The target is the SlyX homolog protein from Aliikangiella marina.

Target sequence: MSHFMTSETNIADRLAELELKVTFQDDLIEKLNQALIQQQDDIRMLTKLLEKMSSDMQDLQESSVIDQKLEVPPPHY

Starting minibinder sequence: MSLEEKLEAIQIQISLIRGAIAALKSGNPTAALAYVIALVYISDEYGDDPELIRDLTRIARRLRSNPLFQIAFEAADADDDDDRRRRRRRRR

Modelled complex:
């Protein structure tokens, strides 16, 4: 009688466990997908910021050379 | 590595990327470089796409070698010197 505890009860418990795991994993996969998209966007922003700063630097160097040639003594020292 | 651990790692990486961006916007390229180096280590530890690791490494190299950041540090030092000279002029 006690050995009669069915493998059906064990299987039903295992199926319920697997269904919960699948549901949780589906939620995590969706969150992962959203996070990967956000990561790619943020990396793209960082790269563009570095490119803009490099371009601004080149403009400043050219302007600074010209200003030095025409420079008047600074007034606050 | 579990899906939950992967998600947590990506969220940490996003925080580091945004830290680098904020550091650059606030004129602190040394901090920005530190954030990107940490990104490279974490991406490598979690076995991320080799192309991503290569891109992050390239960004770190650009930060380290960019002359703009050295000029920005020198400009900040010059502002401090100007402030000290103004204070000395007031005395005596």
């Amino acid at each position: 009688m006690s050995h009669f505890m069915t493998s059906e009860t064990n299987i039903a418990d295992r199926l319920a466990e697997l269904e919960l795991k699948v549901t949780f994993q589906d939620d995590l996969i969706e969150k992962l997908n959203q996070a990967l998209i956000q990561q790619q966007d943020d990396i793209r922003m960082l790269t563009k910021l570095l490119e803009k700063m490099s371009s601004d630097m080149q403009d400043l160097q050219e302007s600074s050379v010209i200003d030095q040639k025409l420079e008047v003594p600074p007034p606050h020292y | 590595m579990s899906l939950e651990e992967k998600l947590e790692a990506i969220q940490i990486q996003i925080s580091l990327i945004r830290g680098a961006i904020a550091a650059l916007k606030s004129g602190n390229p040394t901090a920005a470089l530190a954030y990107v180096i940490a990104l490279v280590y974490i991406s490598d530890e979690y076995g991320d796409d080799p192309e991503l690791i290569r891109d992050l490494t390239r960004i770190a190299r650009r930060l380290r070698s960019n002359p703009l950041f050295q000029i920005a540090f020198e400009a900040a030092d010059a502002d401090d010197d100007d402030d000290r000279r103004r204070r000395r002029r007031r005395r005596r």

All structures and outcomes described here are computational predictions, assessed at the binding interface rather than measured.

The first trial makes three binder mutations: Leu3→Lys, Phe69→Ile and Arg86→Lys. Leu3 rests against the target's Gln25, Leu28, Ile29 and Leu32, Phe69 meets its Met53, and Arg86 has no lasting contact. Predicted binding is greatly reduced, and the model cannot place the binder reliably. A charge among aliphatic side chains and the loss of an aromatic ring beside methionine are both plausible causes.

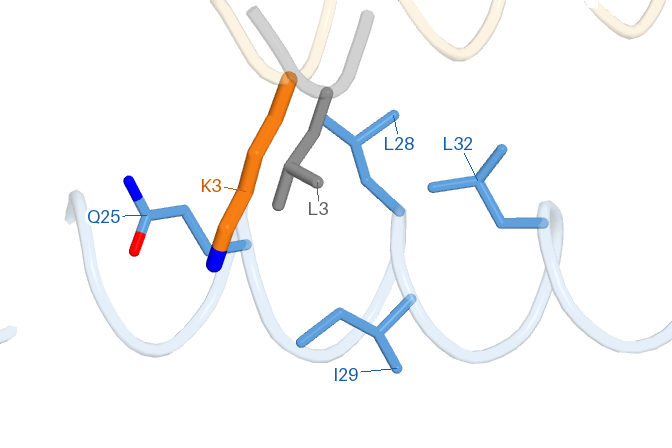
Leu3→Lys, overlaid on the earlier pose near target Gln25, Leu28, Ile29 and Leu32, with the old side chain gray, the new one orange and target residues blue. Only one of the repeated predictions is pictured each time, with dashes for its possible hydrogen bonds; the description keeps to bonds found in a majority of the models.

Again from the starting design, the second trial pairs Leu3→Thr with Ile59→Lys, in helix 3, where the isoleucine lies on target Leu46 and Leu50. The pair is predicted to be deleterious. The pose shifts, and Thr3 retains only target Leu28, while Lys59 meets Thr47 and forms a salt bridge to Glu51. That ion pair apparently does not repay the hydrophobic packing given up.

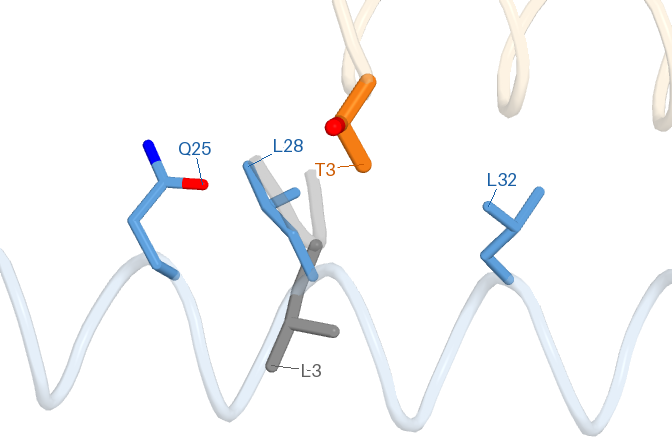
Leu3→Thr near target Gln25, Leu28 and Leu32, with the old binder overlaid on the new pose.

The third trial combines Ile14→Asn, Ser43→Ala and Arg85→Gly. Of these, only Ile14, in helix 1, is consistently at the interface, against target Ala35, Gln38 and Gln39. Predicted binding is essentially unchanged, and the starting design is kept. Asn14 hydrogen bonds to the target's Gln39 and Ala35 backbone, which may offset the lost packing on this partly polar surface.

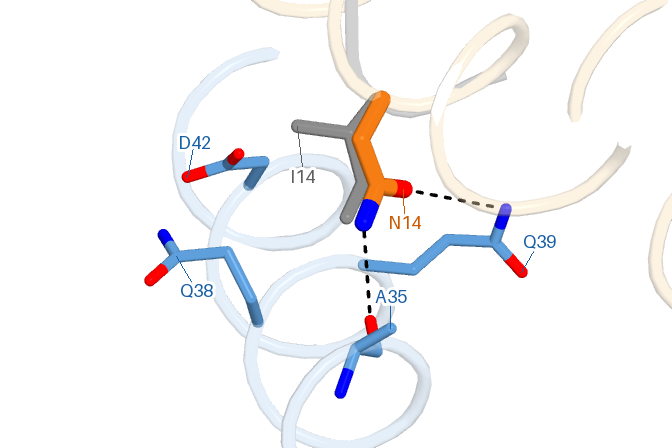
Ile14→Asn beside target Ala35, Gln38, Gln39 and Asp42.

Next come Ile10→Thr, Leu63→Ile and Ala72→Phe. Ile10 sits against target Ala35, Leu36 and Gln39, Leu63 touches target Leu50, and Ala72 has no regular partner. This variant comes out ahead in the prediction and becomes the working design. Thr10 and Ile63 keep their predecessors' partners, and Phe72 finds none. Threonine preserves the branched shape while adding polarity near a glutamine, but the contacts neither explain the gain nor single out a mutation.

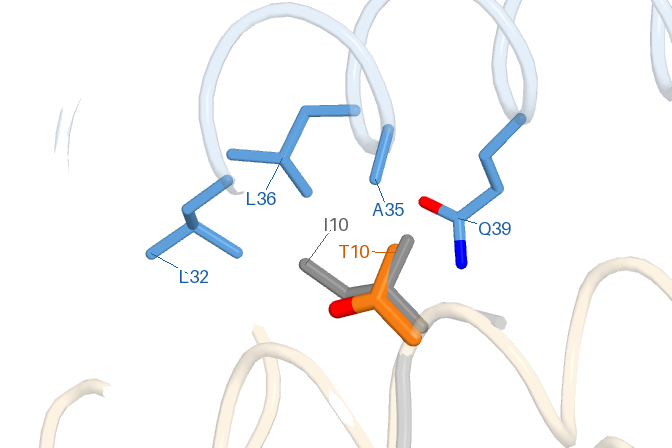
Ile10→Thr among target Leu32, Ala35, Leu36 and Gln39.

In the fifth trial, Leu7→Met changes a residue lying along target Lys31, and Leu52→Ile one that just grazes target Gln39 and Ile43. The result is computed to be unfavorable. Met7 reaches target Leu32 and Ala35 as well, but Ile52 has no stable contact and the binder's Thr10 loses target Leu36. The longer methionine may disturb the seating of the next helical turn.

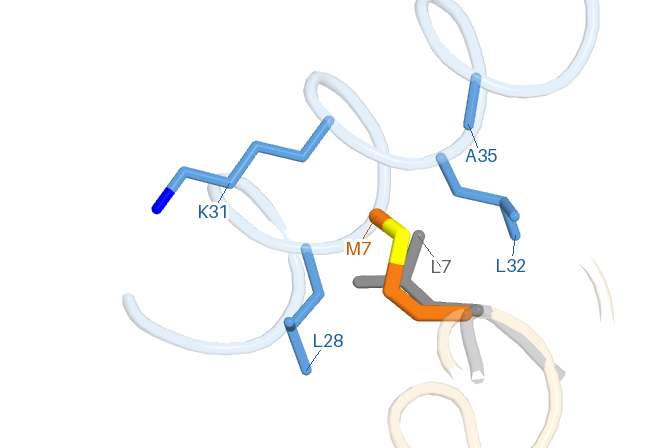
Leu7→Met near target Leu28, Lys31, Leu32 and Ala35.

The sixth trial stays within helix 1, with Leu3→Ile, Leu7→Tyr and Ile14→Lys. In the working design, Leu3 touches target Leu28 and Ile29, Leu7 touches Lys31, and Ile14 covers Ala35, Gln38 and Gln39. By the model, this variant is less likely to bind. Ile3 keeps its partners and Tyr7 adds target Leu32 and Ala35, but Lys14 merely brushes Asp42, and the binder's Thr10 and Arg18 lose target Ala35 and Gln38, respectively. Unlike asparagine, lysine seems to offer little in exchange for the packing of Ile14, though the bulky tyrosine could also be responsible.

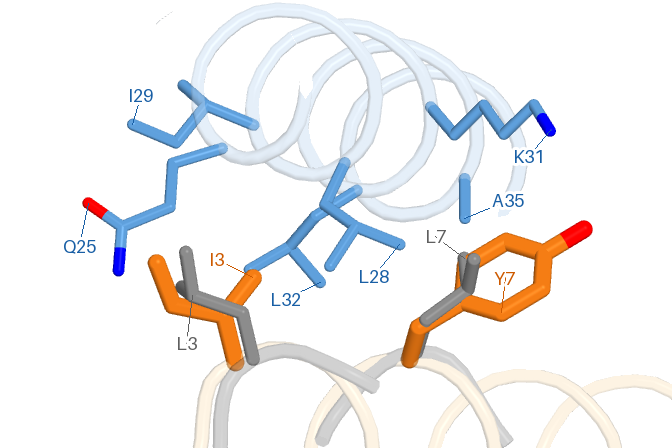
Leu3→Ile and Leu7→Tyr beside target Gln25, Leu28, Ile29, Lys31, Leu32 and Ala35.

The seventh trial makes Asp48→Ile, at a loop residue with no persistent contact, and Leu52→Lys, at the edge of target Gln39 and Ile43. Together they are predicted to be beneficial, and both enter the working design. Ile48 now nestles against target Gln39 and Ile43, while Lys52 only skims Ile43. Elsewhere, the binder's Pro29 gains target Met53 and its Leu56 gains Leu46, although its Asn66 loses a hydrogen bond to Ser54. The likeliest benefit is that a nonpolar loop residue now covers a hydrophobic target side chain, with the charge moved to the rim.

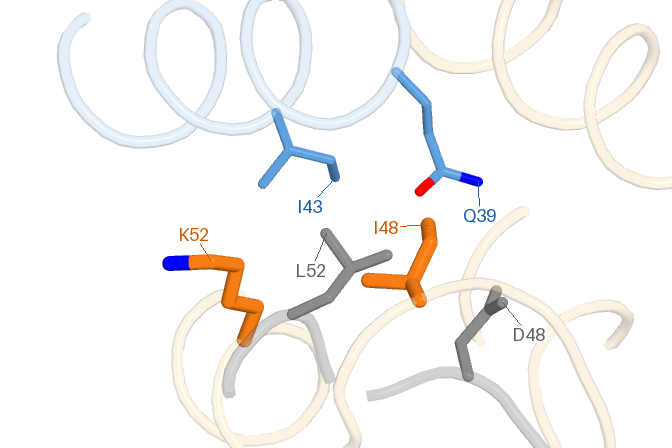
Asp48→Ile and Leu52→Lys near target Gln39 and Ile43, with the old binder overlaid on the new pose.

The eighth trial brings Asp49→Asn, Ala60→Val and Leu68→Phe. The first two residues have no regular contact, while Leu68, in helix 4, leans on target Leu60 and Gln61. Predicted binding is reduced. Asn49 hydrogen bonds to target Gln39 and Phe68 extends to target Ser64, but Ile48 loses both its partners and Thr10 loses Gln39. The new hydrogen bond may come at the expense of the neighboring loop packing.

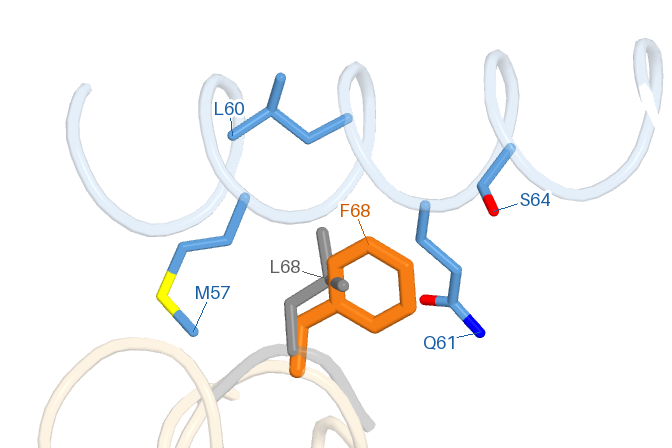
Leu68→Phe near target Met57, Leu60, Gln61 and Ser64.

Leu68→Phe returns in the ninth trial, with Val36→Ile and Asn66→Asp. The binder's Val36, in helix 2, lightly touches target Leu46 and Leu50, and its loop residue Asn66 rests on target Met57. This combination comes out behind in the prediction. Ile36 settles on target Leu46, and Asp66 and Phe68 both touch Met57, but Phe68 leaves Leu60 and Gln61, and the binder's Ile63 and Pro67 lose target Ser54 and Gln61. A carboxylate beside methionine is one plausible cost, and extra bulk at position 36 another.

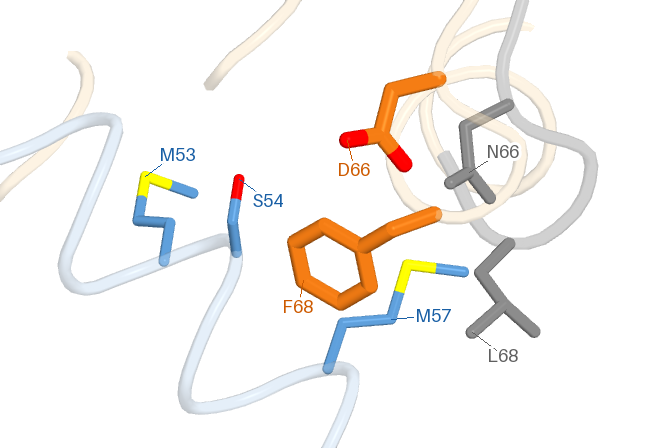
Leu68→Phe and Asn66→Asp near target Met53, Ser54 and Met57, with the old binder overlaid on the new pose.

The tenth trial couples Leu68→Phe to Lys25→Gln, at a helix 1 residue that scarcely reaches target Leu49. The change is predicted to be neutral and is not carried forward. Gln25 grazes target Met45, and Phe68 keeps Leu60 and Gln61 and adds Ser64. The binder's Phe73 gains target Met57 while its Ile48 loses Ile43, so small gains and losses may cancel.

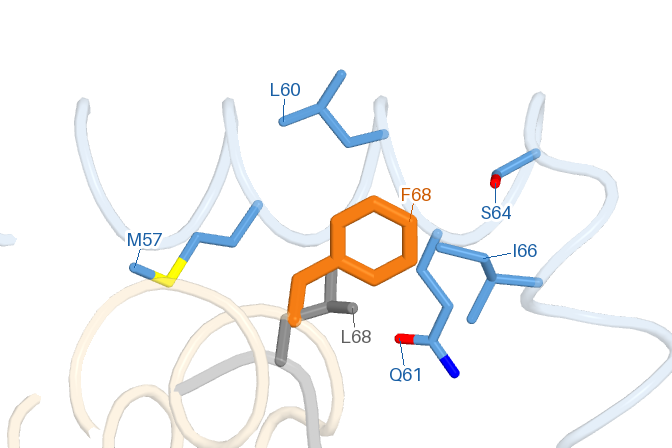
Leu68→Phe beside target Met57, Leu60, Gln61, Ser64 and Ile66.

In the eleventh trial, Val36→Ile accompanies Ile17→Leu, at a helix 1 position set against target Asp42, Ile43 and Leu46. The model finds the variant less likely to bind. Leu17 trades target Leu46 for Gln39, and Ile36 presses on target Leu46 and Leu50. Meanwhile Ile48 comes off the target and Thr10 loses Gln39, suggesting that the central packing is rearranged at the loop's expense.

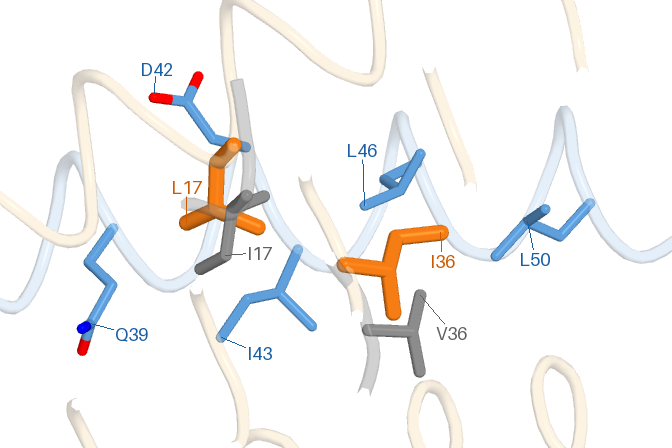
Ile17→Leu and Val36→Ile among target Gln39, Asp42, Ile43, Leu46 and Leu50.

The twelfth trial makes Ala20→Met and Phe69→Leu. Ala20 faces target Leu46, and Phe69 now spans target Met53 and Met57. The pair is computed to be strongly unfavorable, with no dependable binding pose. Methionine may not fit where alanine does. This is also the second such collapse involving an aliphatic replacement for Phe69, which points to a role for the ring without isolating it.

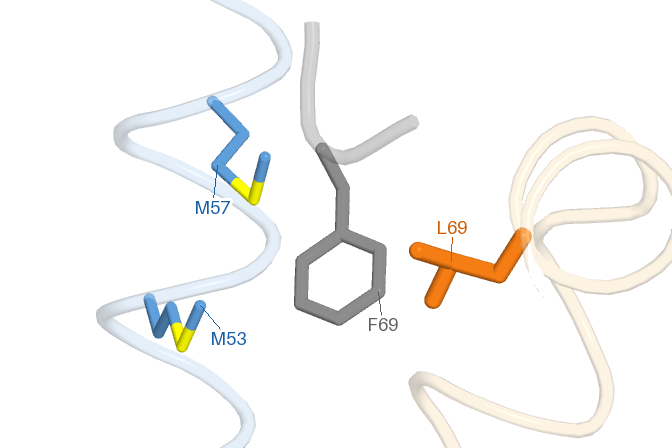
Phe69→Leu, overlaid on the earlier pose near target Met53 and Met57.

The thirteenth trial revisits Asn66→Asp and Leu68→Phe, by target Met57, Leu60 and Gln61, and adds Ala38→Ser at a residue with no sustained contact. Predicted binding drops. Phe68 retains target Leu60 and Gln61, but Asp66 leaves Met57, and the binder's Pro67 again loses Gln61. Since Phe68 also appears in a neutral variant, the aspartate is the stronger suspect, perhaps because its charge suits this nonpolar spot poorly.

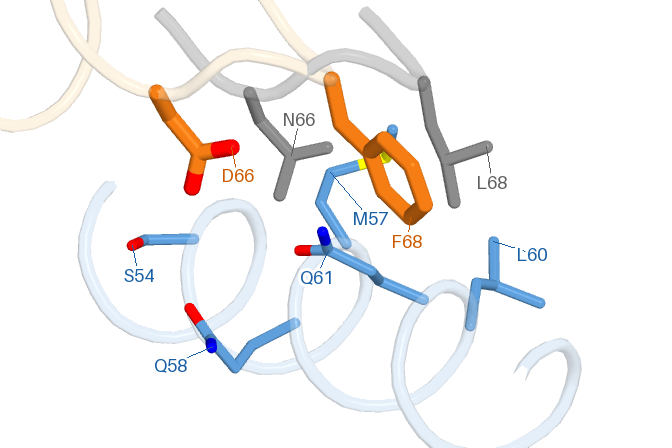
Leu68→Phe and Asn66→Asp near target Ser54, Met57, Gln58, Leu60 and Gln61.

The fourteenth trial combines Thr10→Gln, Pro29→Tyr and Leu56→Glu. Thr10 meets target Ala35, Leu36 and Gln39, Pro29 touches target Met53, and Leu56 lies over target Ile43, Leu46 and Thr47. These mutations are predicted to be highly deleterious, and the model settles on no reliable complex. Burying glutamate against isoleucine and leucine is the most obvious penalty, although the larger residues at 10 and 29 could also clash.

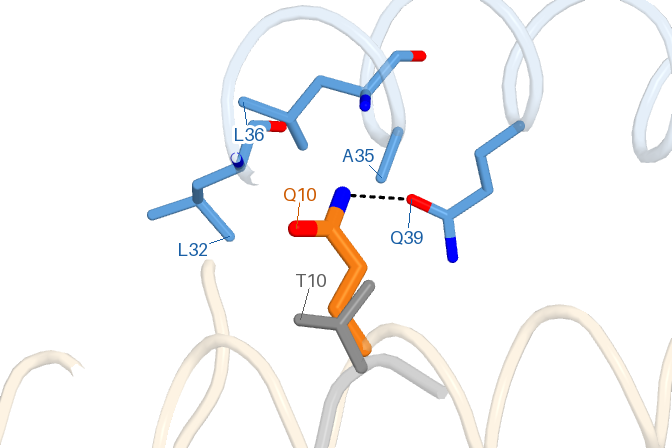
Thr10→Gln near target Leu32, Ala35, Leu36 and Gln39.

The fifteenth trial joins Ile17→Leu, against target Asp42, Ile43 and Leu46, with Leu68→Phe, against target Leu60 and Gln61. Predicted binding stays about level, and the working design stands. Both new residues keep the old partners, Leu17 adds target Gln39, and Ile48 stays in place. Leucine therefore seems tolerable at 17, which casts suspicion on Val36→Ile in the eleventh trial.

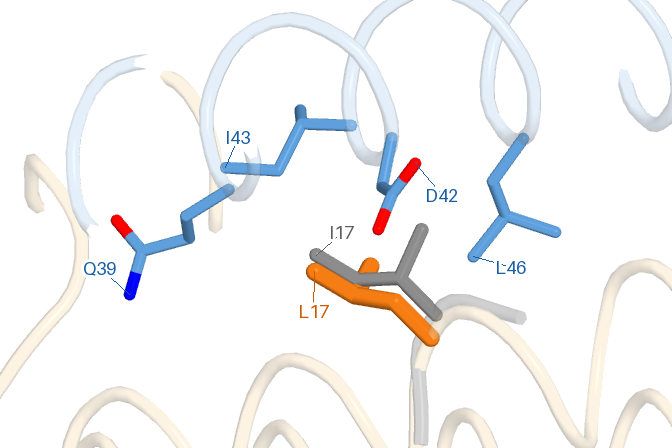
Ile17→Leu beside target Gln39, Asp42, Ile43 and Leu46.

The sixteenth trial makes Pro29→Arg, Tyr46→Phe and Ile59→Met. Pro29 touches target Met53, the loop residue Tyr46 brushes target Leu32 and Leu36, and Ile59 rests on target Leu50 and Glu51. The variant falls behind in the prediction. Arg29 and Met59 keep those partners, but Phe46 has no lasting contact, Ile48 disengages and Thr10 loses target Gln39. Removing the tyrosine hydroxyl may unsettle the loop, though any of these mutations could contribute.

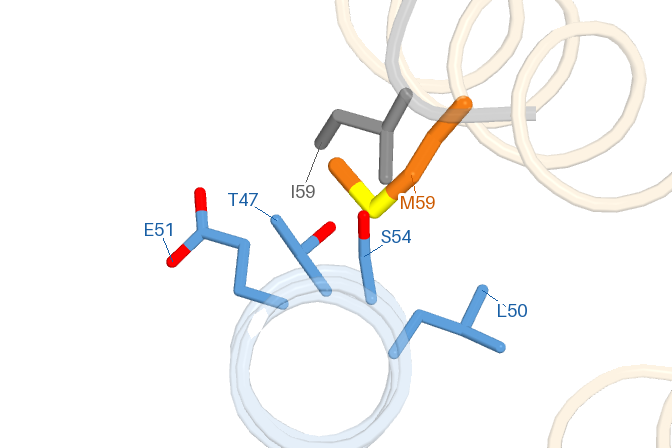
Ile59→Met near target Thr47, Leu50, Glu51 and Ser54.

The seventeenth trial applies Ile48→Ser and Lys52→Val, where Ile48 covers target Gln39 and Ile43 and Lys52 just reaches Ile43. The outcome is computed to be unfavorable. Ser48 makes no stable contact, Val52 only grazes both target residues, and the binder's Pro29 and Leu56 give up the contacts gained in the seventh trial. Serine is probably too small and polar to stand in for isoleucine, although the change at 52 may matter too.

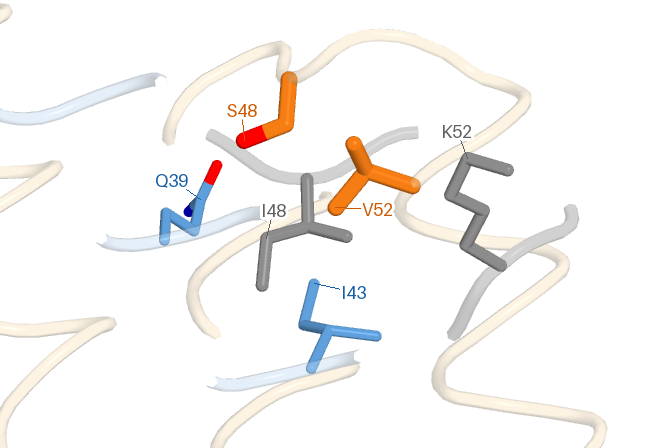
Ile48→Ser and Lys52→Val near target Gln39 and Ile43, with the old binder overlaid on the new pose.

The best design overall is the working design from the seventh trial, carrying Ile10→Thr, Asp48→Ile, Leu52→Lys, Leu63→Ile and Ala72→Phe. Its predicted binding is greatly improved over the start, and its interface is modelled with confidence.

Final sequence: MSLEEKLEATQIQISLIRGAIAALKSGNPTAALAYVIALVYISDEYGIDPEKIRDLTRIARRIRSNPLFQIFFEAADADDDDDRRRRRRRRR

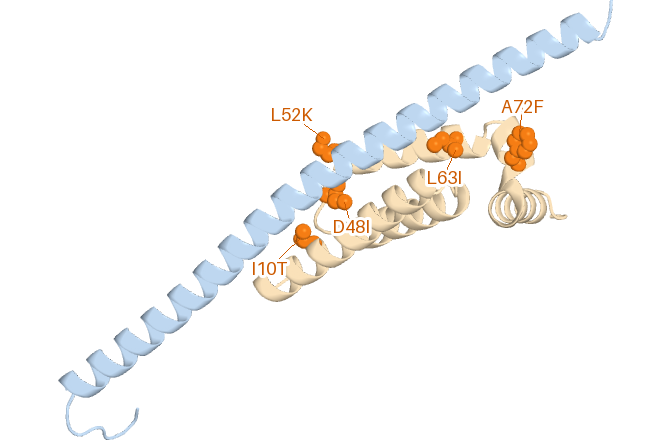
The final complex, with the target pale blue, the binder pale orange and side chains that differ from the start as orange spheres.

The predictions favor a binder that covers the target's long hydrophobic helical face, from Leu28 to Leu60, with closely fitting nonpolar side chains. Binder helix 1 carries much of this, with leucines at 3 and 7, a compact residue at 10, isoleucine or leucine at 17, alanine at 20, and Ile21 and Leu24 beyond. Its polar residues meet polar partners: Gln13, and optionally asparagine at 14, hydrogen bond to target Gln39, and Arg18 pairs with target Asp42.

Around target Ile43, Leu46 and Leu50, the model prefers aliphatic residues at binder positions 48, 56, 59 and 63, while the peripheral position 52 accepts lysine. Target Met53 and Met57 appear best served by the binder's Pro29, uncharged Asn66 and aromatic Phe69, and position 68 takes leucine or phenylalanine.

Since every trial combines mutations, these preferences are inferences. They argue against charges at binder positions 3, 56, 59 and 66, extra bulk at 7, 20 and 36, and removing the ring at 69. They also argue against dislodging Ile48, since a new contact elsewhere does not reliably make up for the packing it displaces.